Mutating an antibody Fv against a homeodomain-like protein

The target was a homeodomain-like protein from Blyttiomyces helicus.

Target sequence: MAIPEDTPLYDVLAPAEVQTCSALRIQPELYLHIKERVLSEVPKSRFKKVDTKKWFRIDVNKVGVLYDWFRFLGWIPSDDEWTLP

Starting Fv, with each chain numbered sequentially: VH: EVQLLESGGGLVQPGGSLRLSCAASGITIDEIKGIYWVRQAPGKGLEWIGSILNFLGPTTYYADSAKGRFTISRDNSKNTLYLQMNSLRAEDTAVYYCARGGYSDGIIIALWGQGTLVTVSS VL: DIQMTQSPSSLSASVGDRVTITCQASESVSYRYLAWYQQKPGKAPKLLIYRASTLESGVPSRFSGSGSGTDFTLTISSLQPEDFATYYCQQYQDPTSGPLTFGGGTKVEIK

In silico complex, binder last:
Amino acid sequence: MAIPEDTPLYDVLAPAEVQTCSALRIQPELYLHIKERVLSEVPKSRFKKVDTKKWFRIDVNKVGVLYDWFRFLGWIPSDDEWTLP
Amino acid sequence: EVQLLESGGGLVQPGGSLRLSCAASGITIDEIKGIYWVRQAPGKGLEWIGSILNFLGPTTYYADSAKGRFTISRDNSKNTLYLQMNSLRAEDTAVYYCARGGYSDGIIIALWGQGTLVTVSS
Amino acid sequence: DIQMTQSPSSLSASVGDRVTITCQASESVSYRYLAWYQQKPGKAPKLLIYRASTLESGVPSRFSGSGSGTDFTLTISSLQPEDFATYYCQQYQDPTSGPLTFGGGTKVEIK
Repeated sequence: MAIPEDTPLYDVLAPAEVQTCSALRIQPELYLHIKERVLSEVPKSRFKKVDTKKWFRIDVNKVGVLYDWFRFLGWIPSDDEWTLP
Repeated sequence: EVQLLESGGGLVQPGGSLRLSCAASGITIDEIKGIYWVRQAPGKGLEWIGSILNFLGPTTYYADSAKGRFTISRDNSKNTLYLQMNSLRAEDTAVYYCARGGYSDGIIIALWGQGTLVTVSS
Repeated sequence: DIQMTQSPSSLSASVGDRVTITCQASESVSYRYLAWYQQKPGKAPKLLIYRASTLESGVPSRFSGSGSGTDFTLTISSLQPEDFATYYCQQYQDPTSGPLTFGGGTKVEIK
């Protein structure tokens, strides 16, 4: 499903993020909400994919794919890379 | 073991077209998370020109210098990535490298091919 | 776009010297997304360091990287004849939004 260029917050997404939103059939606003919530947690605590599925009231499979996407990009550290205050 | 080999470079006139190949061996290109095209004009530095990332299917990205003129594609049956270059200009003269991301992170450019020279000259 | 400025553009040094190369980003770059490459004449670049300070497998321990924010450094603690090369920094903070940007390079010449 293509995301129209006039969709709110379209201009703040990288092309790959637009493609991921299209593939998962989620609006950019929801994607950014999930992104901000998940990535803001990285410096605060360790978490796993299953934890992130509990943080949102949407299809847990879509949240799981977004977790894998952020891991693929290296935005969520691997188990070896976690540094916490 | 895992290797990337570029080919298809040569001399071409301004406005012409050229198709570069990047043949992978030791790995299937479907298994590579990211493959990058980076060029280097003679005596100059490195410039990223485009990528293909393999998450939920292959997706391509281009530098502003390449958008609308260059197209990245792949042929899984030949285990080969292509860079189609159209409307070539003198400033496109460079050695063109294909390179792949690292295994765990996917985004670190860890393995480079040997490069193929493209010369755009009248 | 995040621009990377390397200093110096070239240098000459003797075997055994300590060499320091700097890379300054136009915006803050997480140390996790900063790499250094070595390129010898006529050869493809070779990854030396990623995540600002982690050595790639097979890279001699005389190479080290440091830095955070906008300022990053590659150090060769005791220059060897095989270190004659050009060195590039690269940021890869968001490979999906490009551009992935490289520094202009630092050419190291052995006296």

All structures and outcomes here were computed, and none was checked by experiment.

1. The first variant combined heavy L53Y, N54M and F55R in CDR-H2. Leu53 had rested against target Phe72, Asn54 had grazed it, and Phe55 had covered target Val65, Asp68, Trp69 and Phe72. By the score, the variant was inferior to the starting design, which remained the baseline. No reliable binding pose emerged. Arginine plausibly suited that largely nonpolar patch poorly, though its effect was not isolated.

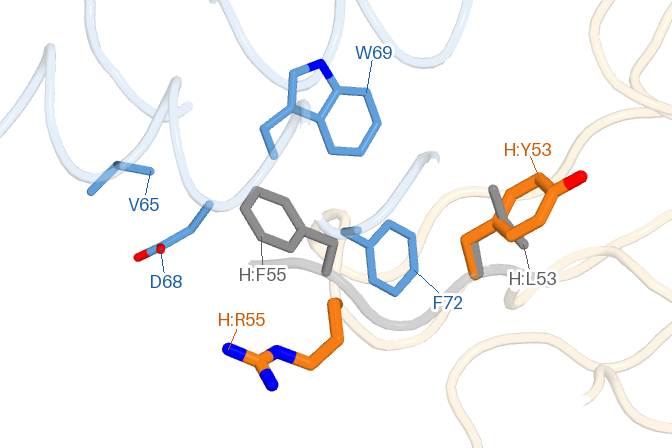
Heavy F55R and L53Y laid onto the earlier pose beside target Val65, Asp68, Trp69 and Phe72, with old side chains gray, new ones orange and target residues blue. The close-ups each come from a single predicted structure, whose polar contacts are dashed; a bond that most other predictions lack is treated as absent in the text.

2. Heavy L53G, on its own, removed the side chain that had leaned on target Phe72. It scored as inferior, and the Fv could not be placed with confidence. Glycine offers no side-chain packing and makes a backbone more flexible, either of which might have unsettled CDR-H2.

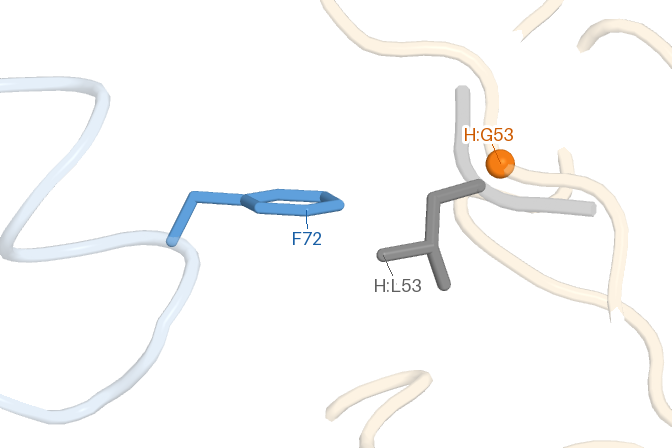
Heavy L53G laid onto the earlier pose, with target Phe72.

3. Light R51K changed the CDR-L2 arginine that lay against target Glu81 and formed a salt bridge with it. The score was essentially level, so the baseline kept arginine. Lysine preserved both interactions, which suggested that either positive side chain could serve in this setting.

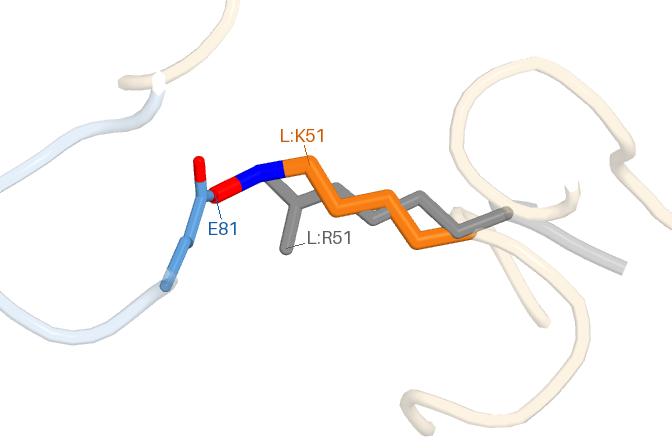
Light R51K beside target Glu81.

4. Heavy L53I and L56M were joined by light Y33D. Heavy Leu53 had contacted target Phe72, and heavy Leu56 target Leu24 and Val65. Light Tyr33 had lain against target Gly74 and Trp75, hydrogen bonding to the glycine's backbone. The combination proved inferior and gave no dependable pose. Burying aspartate near a tryptophan and a backbone carbonyl could have been costly, but so could reshaping the two leucines.

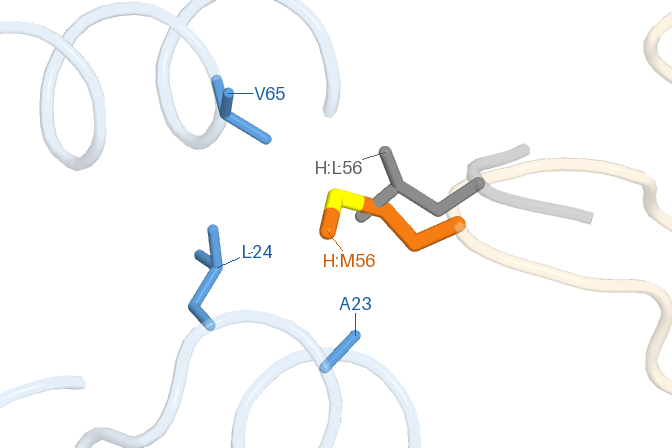
Heavy L56M with target Ala23, Leu24 and Val65.

5. Next came heavy F55Y and S104A with light D94L. Heavy Phe55 had sat on target Val65, Asp68, Trp69 and Phe72, while heavy Ser104 and light Asp94 had only brushed target Arg71 and Ala14, respectively. The score marked this variant as inferior, and its placement was uncertain. The tyrosine hydroxyl may have fitted the patch badly, although no contacts were available to support that idea.

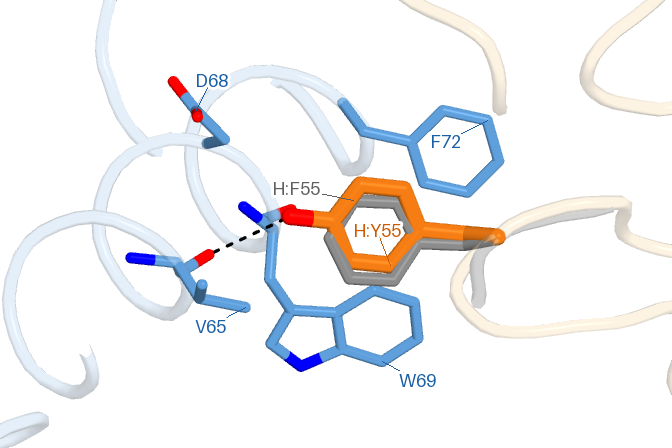
Heavy F55Y with target Val65, Asp68, Trp69 and Phe72.

6. Light Y33L replaced the CDR-L1 tyrosine that touched target Gly74 and Trp75 and hydrogen bonded to the Gly74 backbone. It was superior by the score and became the baseline. Leucine lost that bond but kept both packing contacts. Heavy Gly106 gained a backbone-to-backbone hydrogen bond with target Phe72, light Tyr31 reached target Leu39, and light Tyr50 hydrogen bonded to target Glu81, although light Arg51 lost its salt bridge. The smaller side chain perhaps let the surrounding loops settle more favorably.

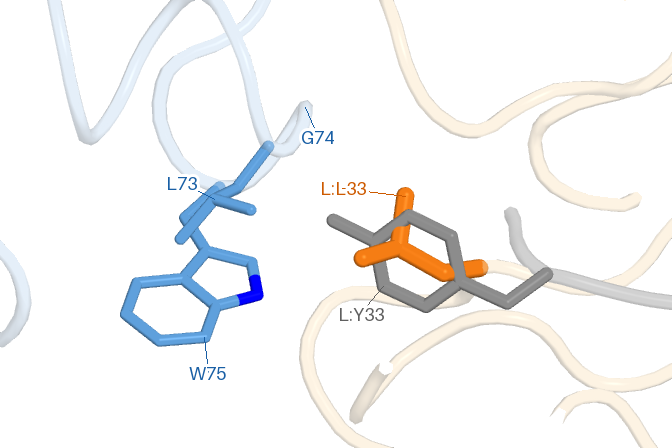
Light Y33L with target Leu73, Gly74 and Trp75.

7. Light L33F put a ring where the new leucine met target Gly74 and Trp75. The result was inferior, and leucine stayed. Phenylalanine contacted target Leu39 and Trp75 but left Gly74, while heavy Thr59 lost a hydrogen bond to target Gln19. In these surroundings, the extra bulk seemed to shift how the Fv sat.

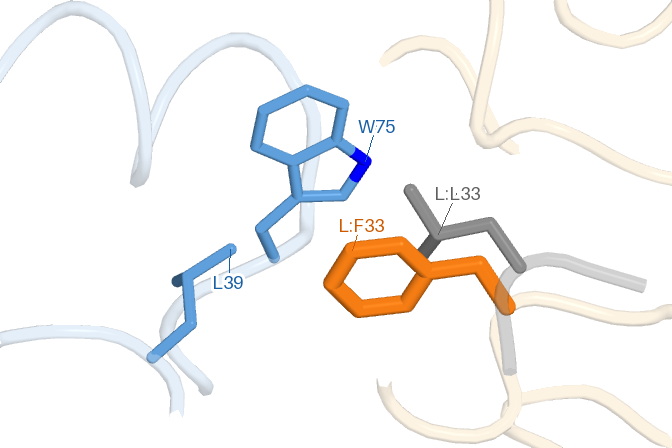
Light L33F with target Leu39 and Trp75, the old binder laid onto the new pose.

8. Heavy G34A and S104D were tried together. Gly34 had made no consistent target contact, and Ser104 had skimmed target Arg71 and Phe72. The pair scored as superior, and both were carried forward. Heavy Ala34 now grazed target Phe72, and heavy Asp104 grazed target Arg71. Heavy Leu56 gained packing with target Leu24, as did heavy Ile107 with target Phe72, and light Arg51 regained its salt bridge, though the heavy Gly106 hydrogen bond disappeared. Alanine may have stiffened its loop, or aspartate may have complemented the nearby arginine; their contributions were not separated.

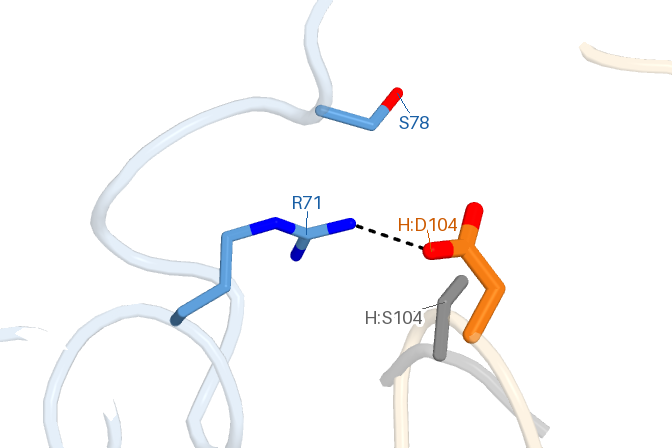
Heavy S104D with target Arg71 and Ser78.

9. Light L33F was then tried on this baseline, where Leu33 rested on target Gly74 alone. The variant came out inferior. The ring touched target Trp75 instead, and light Tyr31 lost its own contact with that tryptophan. The larger residue might have displaced its neighbor.

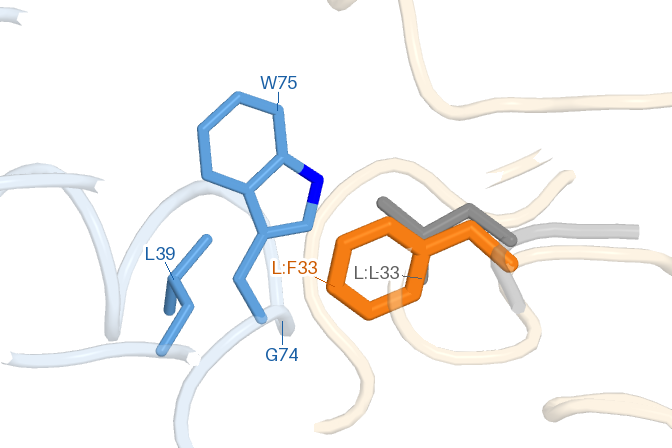
Light L33F with target Leu39, Gly74 and Trp75, the old binder laid onto the new pose.

10. Heavy G57R was paired with light Y31K. The glycine had just reached target Gln19, and the tyrosine had lain against target Trp75. By the score, this pair was inferior. Heavy Arg57 still only grazed Gln19, light Lys31 found no lasting partner, and heavy Leu56 lost its backbone hydrogen bond to Gln19. The variant apparently gave up aromatic packing for charges that went unpaired.

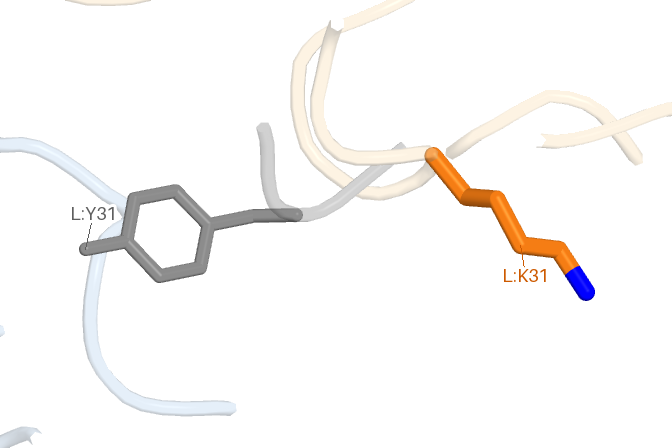
Light Y31K, the old binder laid onto the new pose, with no target residue near enough to draw.

11. Heavy K33W and T59F accompanied light Y31H. Heavy Lys33 had contacted target Phe72, heavy Thr59 target Pro15 and Ala16, and light Tyr31 target Trp75. The variant was inferior by a wide margin. Tryptophan and histidine kept their predecessors' partners, but heavy Phe59 met target Gln19 instead, and heavy Phe55 came away from target Phe72. Two added bulky rings may have pushed CDR-H2 out of position.

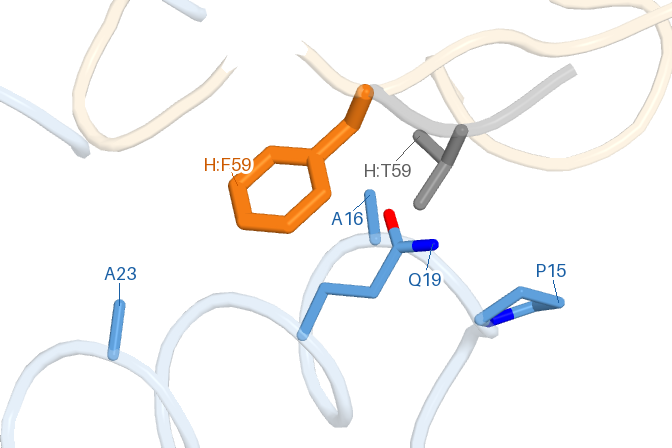
Heavy T59F with target Pro15, Ala16, Gln19 and Ala23.

12. This variant carried heavy D105H with light R51N and T96W. Heavy Asp105 had sat near the like charge of target Glu81. Light Arg51 had formed a salt bridge with Glu81 and contacted target Gly74 and Pro77, while light Thr96 had touched target Ala16, Trp69 and Leu73. The score was inferior to the baseline's. Histidine made no stable contact, asparagine only hydrogen bonded to Glu81, and tryptophan added target Ala14 and Trp75. Less repulsion and broader packing perhaps failed to offset the lost salt bridge and the loss of heavy Thr59 packing.

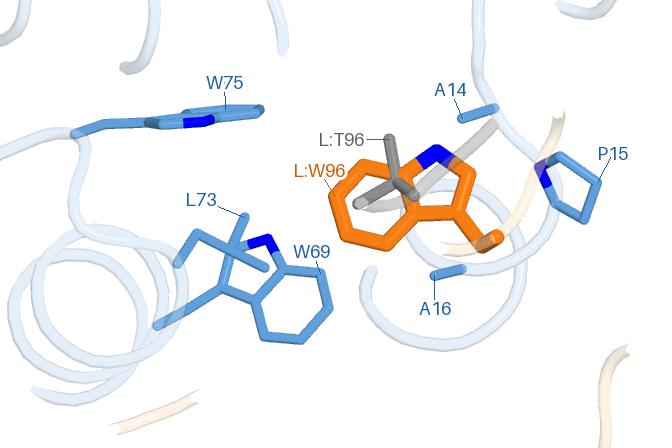
Light T96W with target Ala14, Pro15, Ala16, Trp69, Leu73 and Trp75.

13. Heavy T59S and I107R altered the threonine on target Pro15 and Ala16 and the CDR-H3 isoleucine on target Phe72 and Leu73. Together they scored as inferior. Serine held no steady contact, and arginine retained only Leu73. Removing threonine's methyl group and bringing a charge to a hydrophobic surface were both plausible costs.

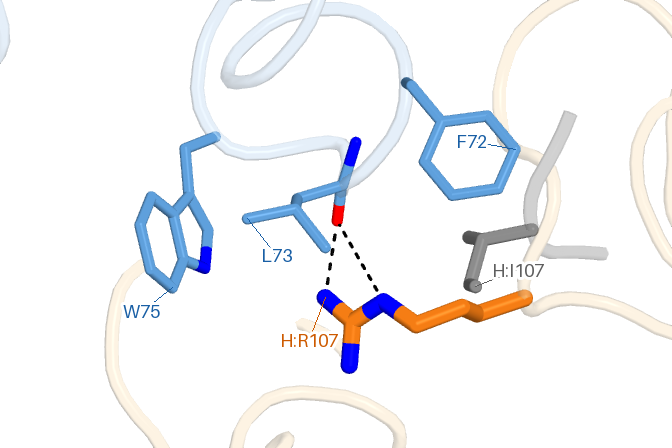
Heavy I107R with target Phe72, Leu73 and Trp75.

14. Heavy I107M came with light R51Y. The isoleucine had covered target Phe72 and Leu73, while the arginine had engaged target Gly74, Pro77 and Glu81. An inferior score left the baseline unchanged. Methionine kept only Leu73, and tyrosine lay against Pro77 and Glu81 without the salt bridge or the hydrogen bond to Gly74. Neutral packing was probably a poor substitute for charge pairing, though methionine could have contributed.

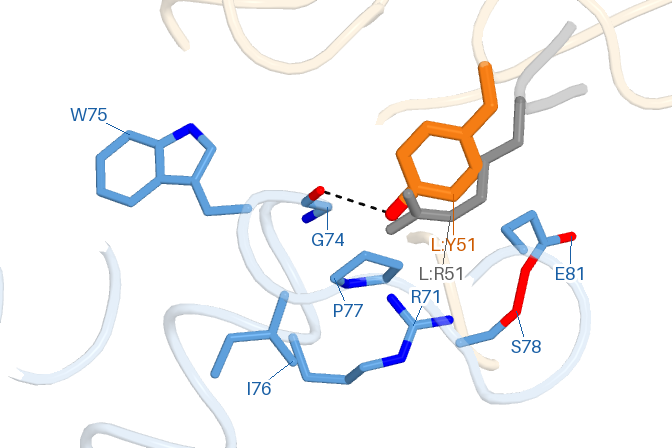
Light R51Y with nearby target residues including Arg71, Gly74, Pro77 and Glu81.

15. Heavy T28D was combined with light L33F and Y92Q. Light Leu33 had touched target Gly74, whereas heavy Thr28 and light Tyr92 had no persistent target contact. The score placed this variant as superior, and all three mutations entered the baseline. Light Phe33 stayed on Gly74, and the other two new residues remained off the target. Hydrogen bonds formed from heavy Gly106 to target Phe72, light Tyr31 to target Glu81, and light Arg32 to the Gly74 backbone. Since L33F alone had twice been inferior, its companions likely mattered. Glutamine may have made room for the ring, but no variant tested that separately.

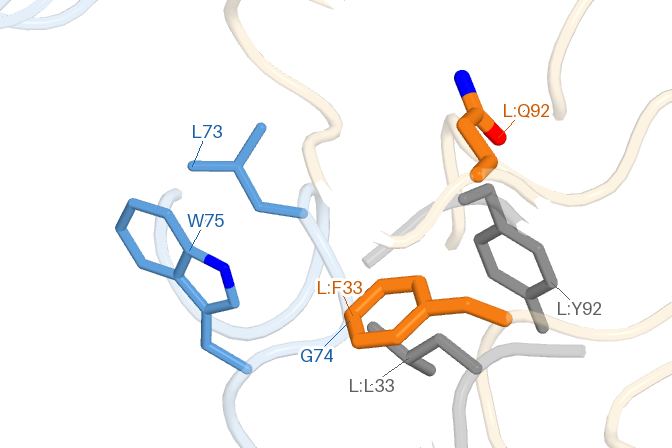
Light L33F and Y92Q with target Leu73, Gly74 and Trp75.

16. Heavy F55L and G102W were introduced with light R32F. Heavy Phe55 had covered target Asp68, Trp69 and Phe72, and heavy Gly102 had brushed Phe72. Light Arg32 had hydrogen bonded to target Gly74 and lain along target Pro77 and Glu81. The outcome was far inferior, with no trustworthy pose. Lost aromatic packing, crowding at the former glycine and removal of arginine's polar interactions were all possible causes.

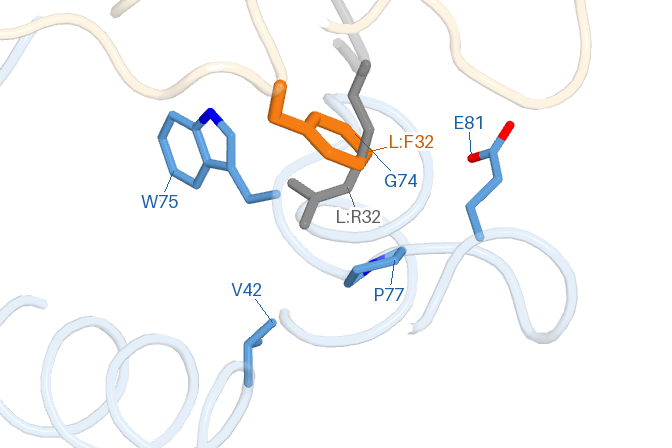
Light R32F with target Val42, Gly74, Trp75, Pro77 and Glu81.

17. Heavy I107M was tested alongside light R51S and T96V. Heavy Ile107 had touched target Leu73, and light Thr96 target Ala16, Leu73 and Trp75. Light Arg51 had made salt bridges with target Asp80 and Glu81 and a hydrogen bond to target Ser78. This set was greatly inferior by the score. Methionine added target Phe72 and valine added target Ala14 and Trp69, but serine offered only a hydrogen bond to Glu81. The missing salt bridges were the likeliest explanation, although that mutation was not isolated.

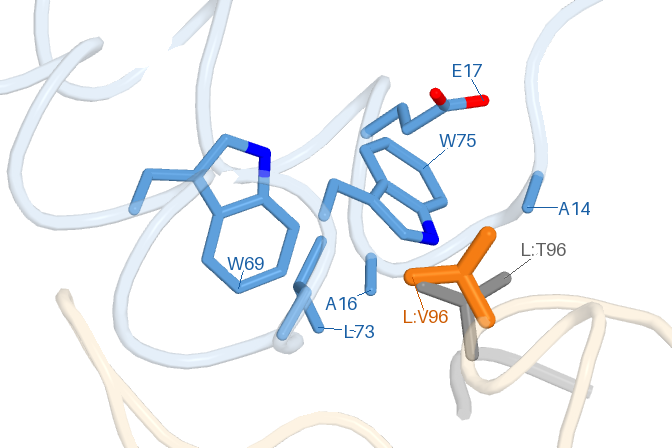
Light T96V with target Ala14, Ala16, Glu17, Trp69, Leu73 and Trp75.

18. Heavy L53Q and P58T were combined with light P95L. Heavy Leu53 had lightly touched target Ala16, Trp69, Phe72 and Leu73, heavy Pro58 had grazed target Gln19, and light Pro95 had rested on target Leu73 and Trp75. The variant scored as far inferior. Glutamine skimmed only Phe72, threonine had no regular contact, and the new leucine traded Trp75 for Phe72. Removing two prolines may have loosened their loops, and glutamine probably suited its nonpolar surroundings poorly.

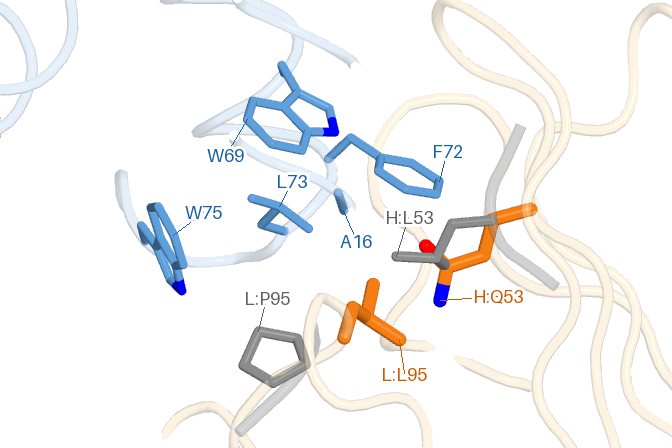
Light P95L and heavy L53Q with target Ala16, Trp69, Phe72, Leu73 and Trp75.

The best design was variant 15, far superior to the start by the score and with a confidently predicted interface. It differed from the start by heavy T28D, G34A and S104D and light Y33F and Y92Q.

Final sequence: VH: EVQLLESGGGLVQPGGSLRLSCAASGIDIDEIKAIYWVRQAPGKGLEWIGSILNFLGPTTYYADSAKGRFTISRDNSKNTLYLQMNSLRAEDTAVYYCARGGYDDGIIIALWGQGTLVTVSS VL: DIQMTQSPSSLSASVGDRVTITCQASESVSYRFLAWYQQKPGKAPKLLIYRASTLESGVPSRFSGSGSGTDFTLTISSLQPEDFATYYCQQQQDPTSGPLTFGGGTKVEIK

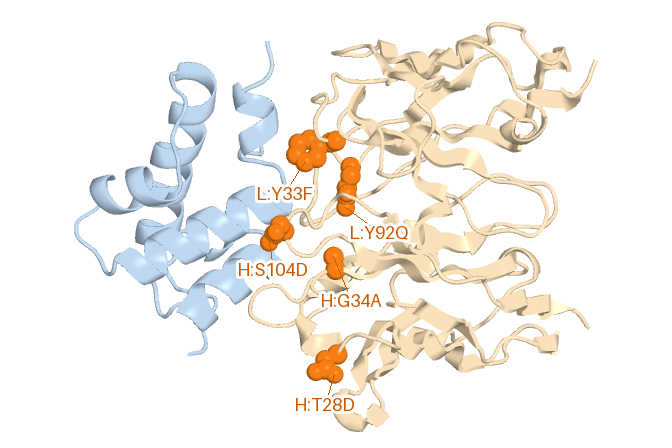
The final complex, with the target pale blue, the binder pale orange and side chains that differ from the start as orange spheres.

The predictions favored nonpolar packing around target Trp69, Phe72 and Leu73, supplied by the ring of heavy Phe55, by heavy Lys33 and Ile107, and by light Pro95 and Thr96, with heavy Leu53 close by. Heavy Leu56 and the compact Thr59 covered the target helix running from Pro15 to Leu24, and heavy Gly106 bonded to the target backbone. At the acidic edge formed by target Asp80 and Glu81, the favored partner was a positive side chain at light position 51, supported by light Tyr31 and Arg32. Lysine matched arginine at position 51 in the starting design.

Beside target Gly74, the predictions favored a nonpolar residue at light position 33: leucine as a single change, and phenylalanine over leucine only with accompanying mutations. Gains also came in variants that altered positions with little or no direct contact. The changes to avoid, inferred mostly from combined mutations, were new charges on the hydrophobic patch, neutral replacements for light Arg51, bulky rings at small heavy-chain positions, and the loss of heavy Leu53 or the loop prolines.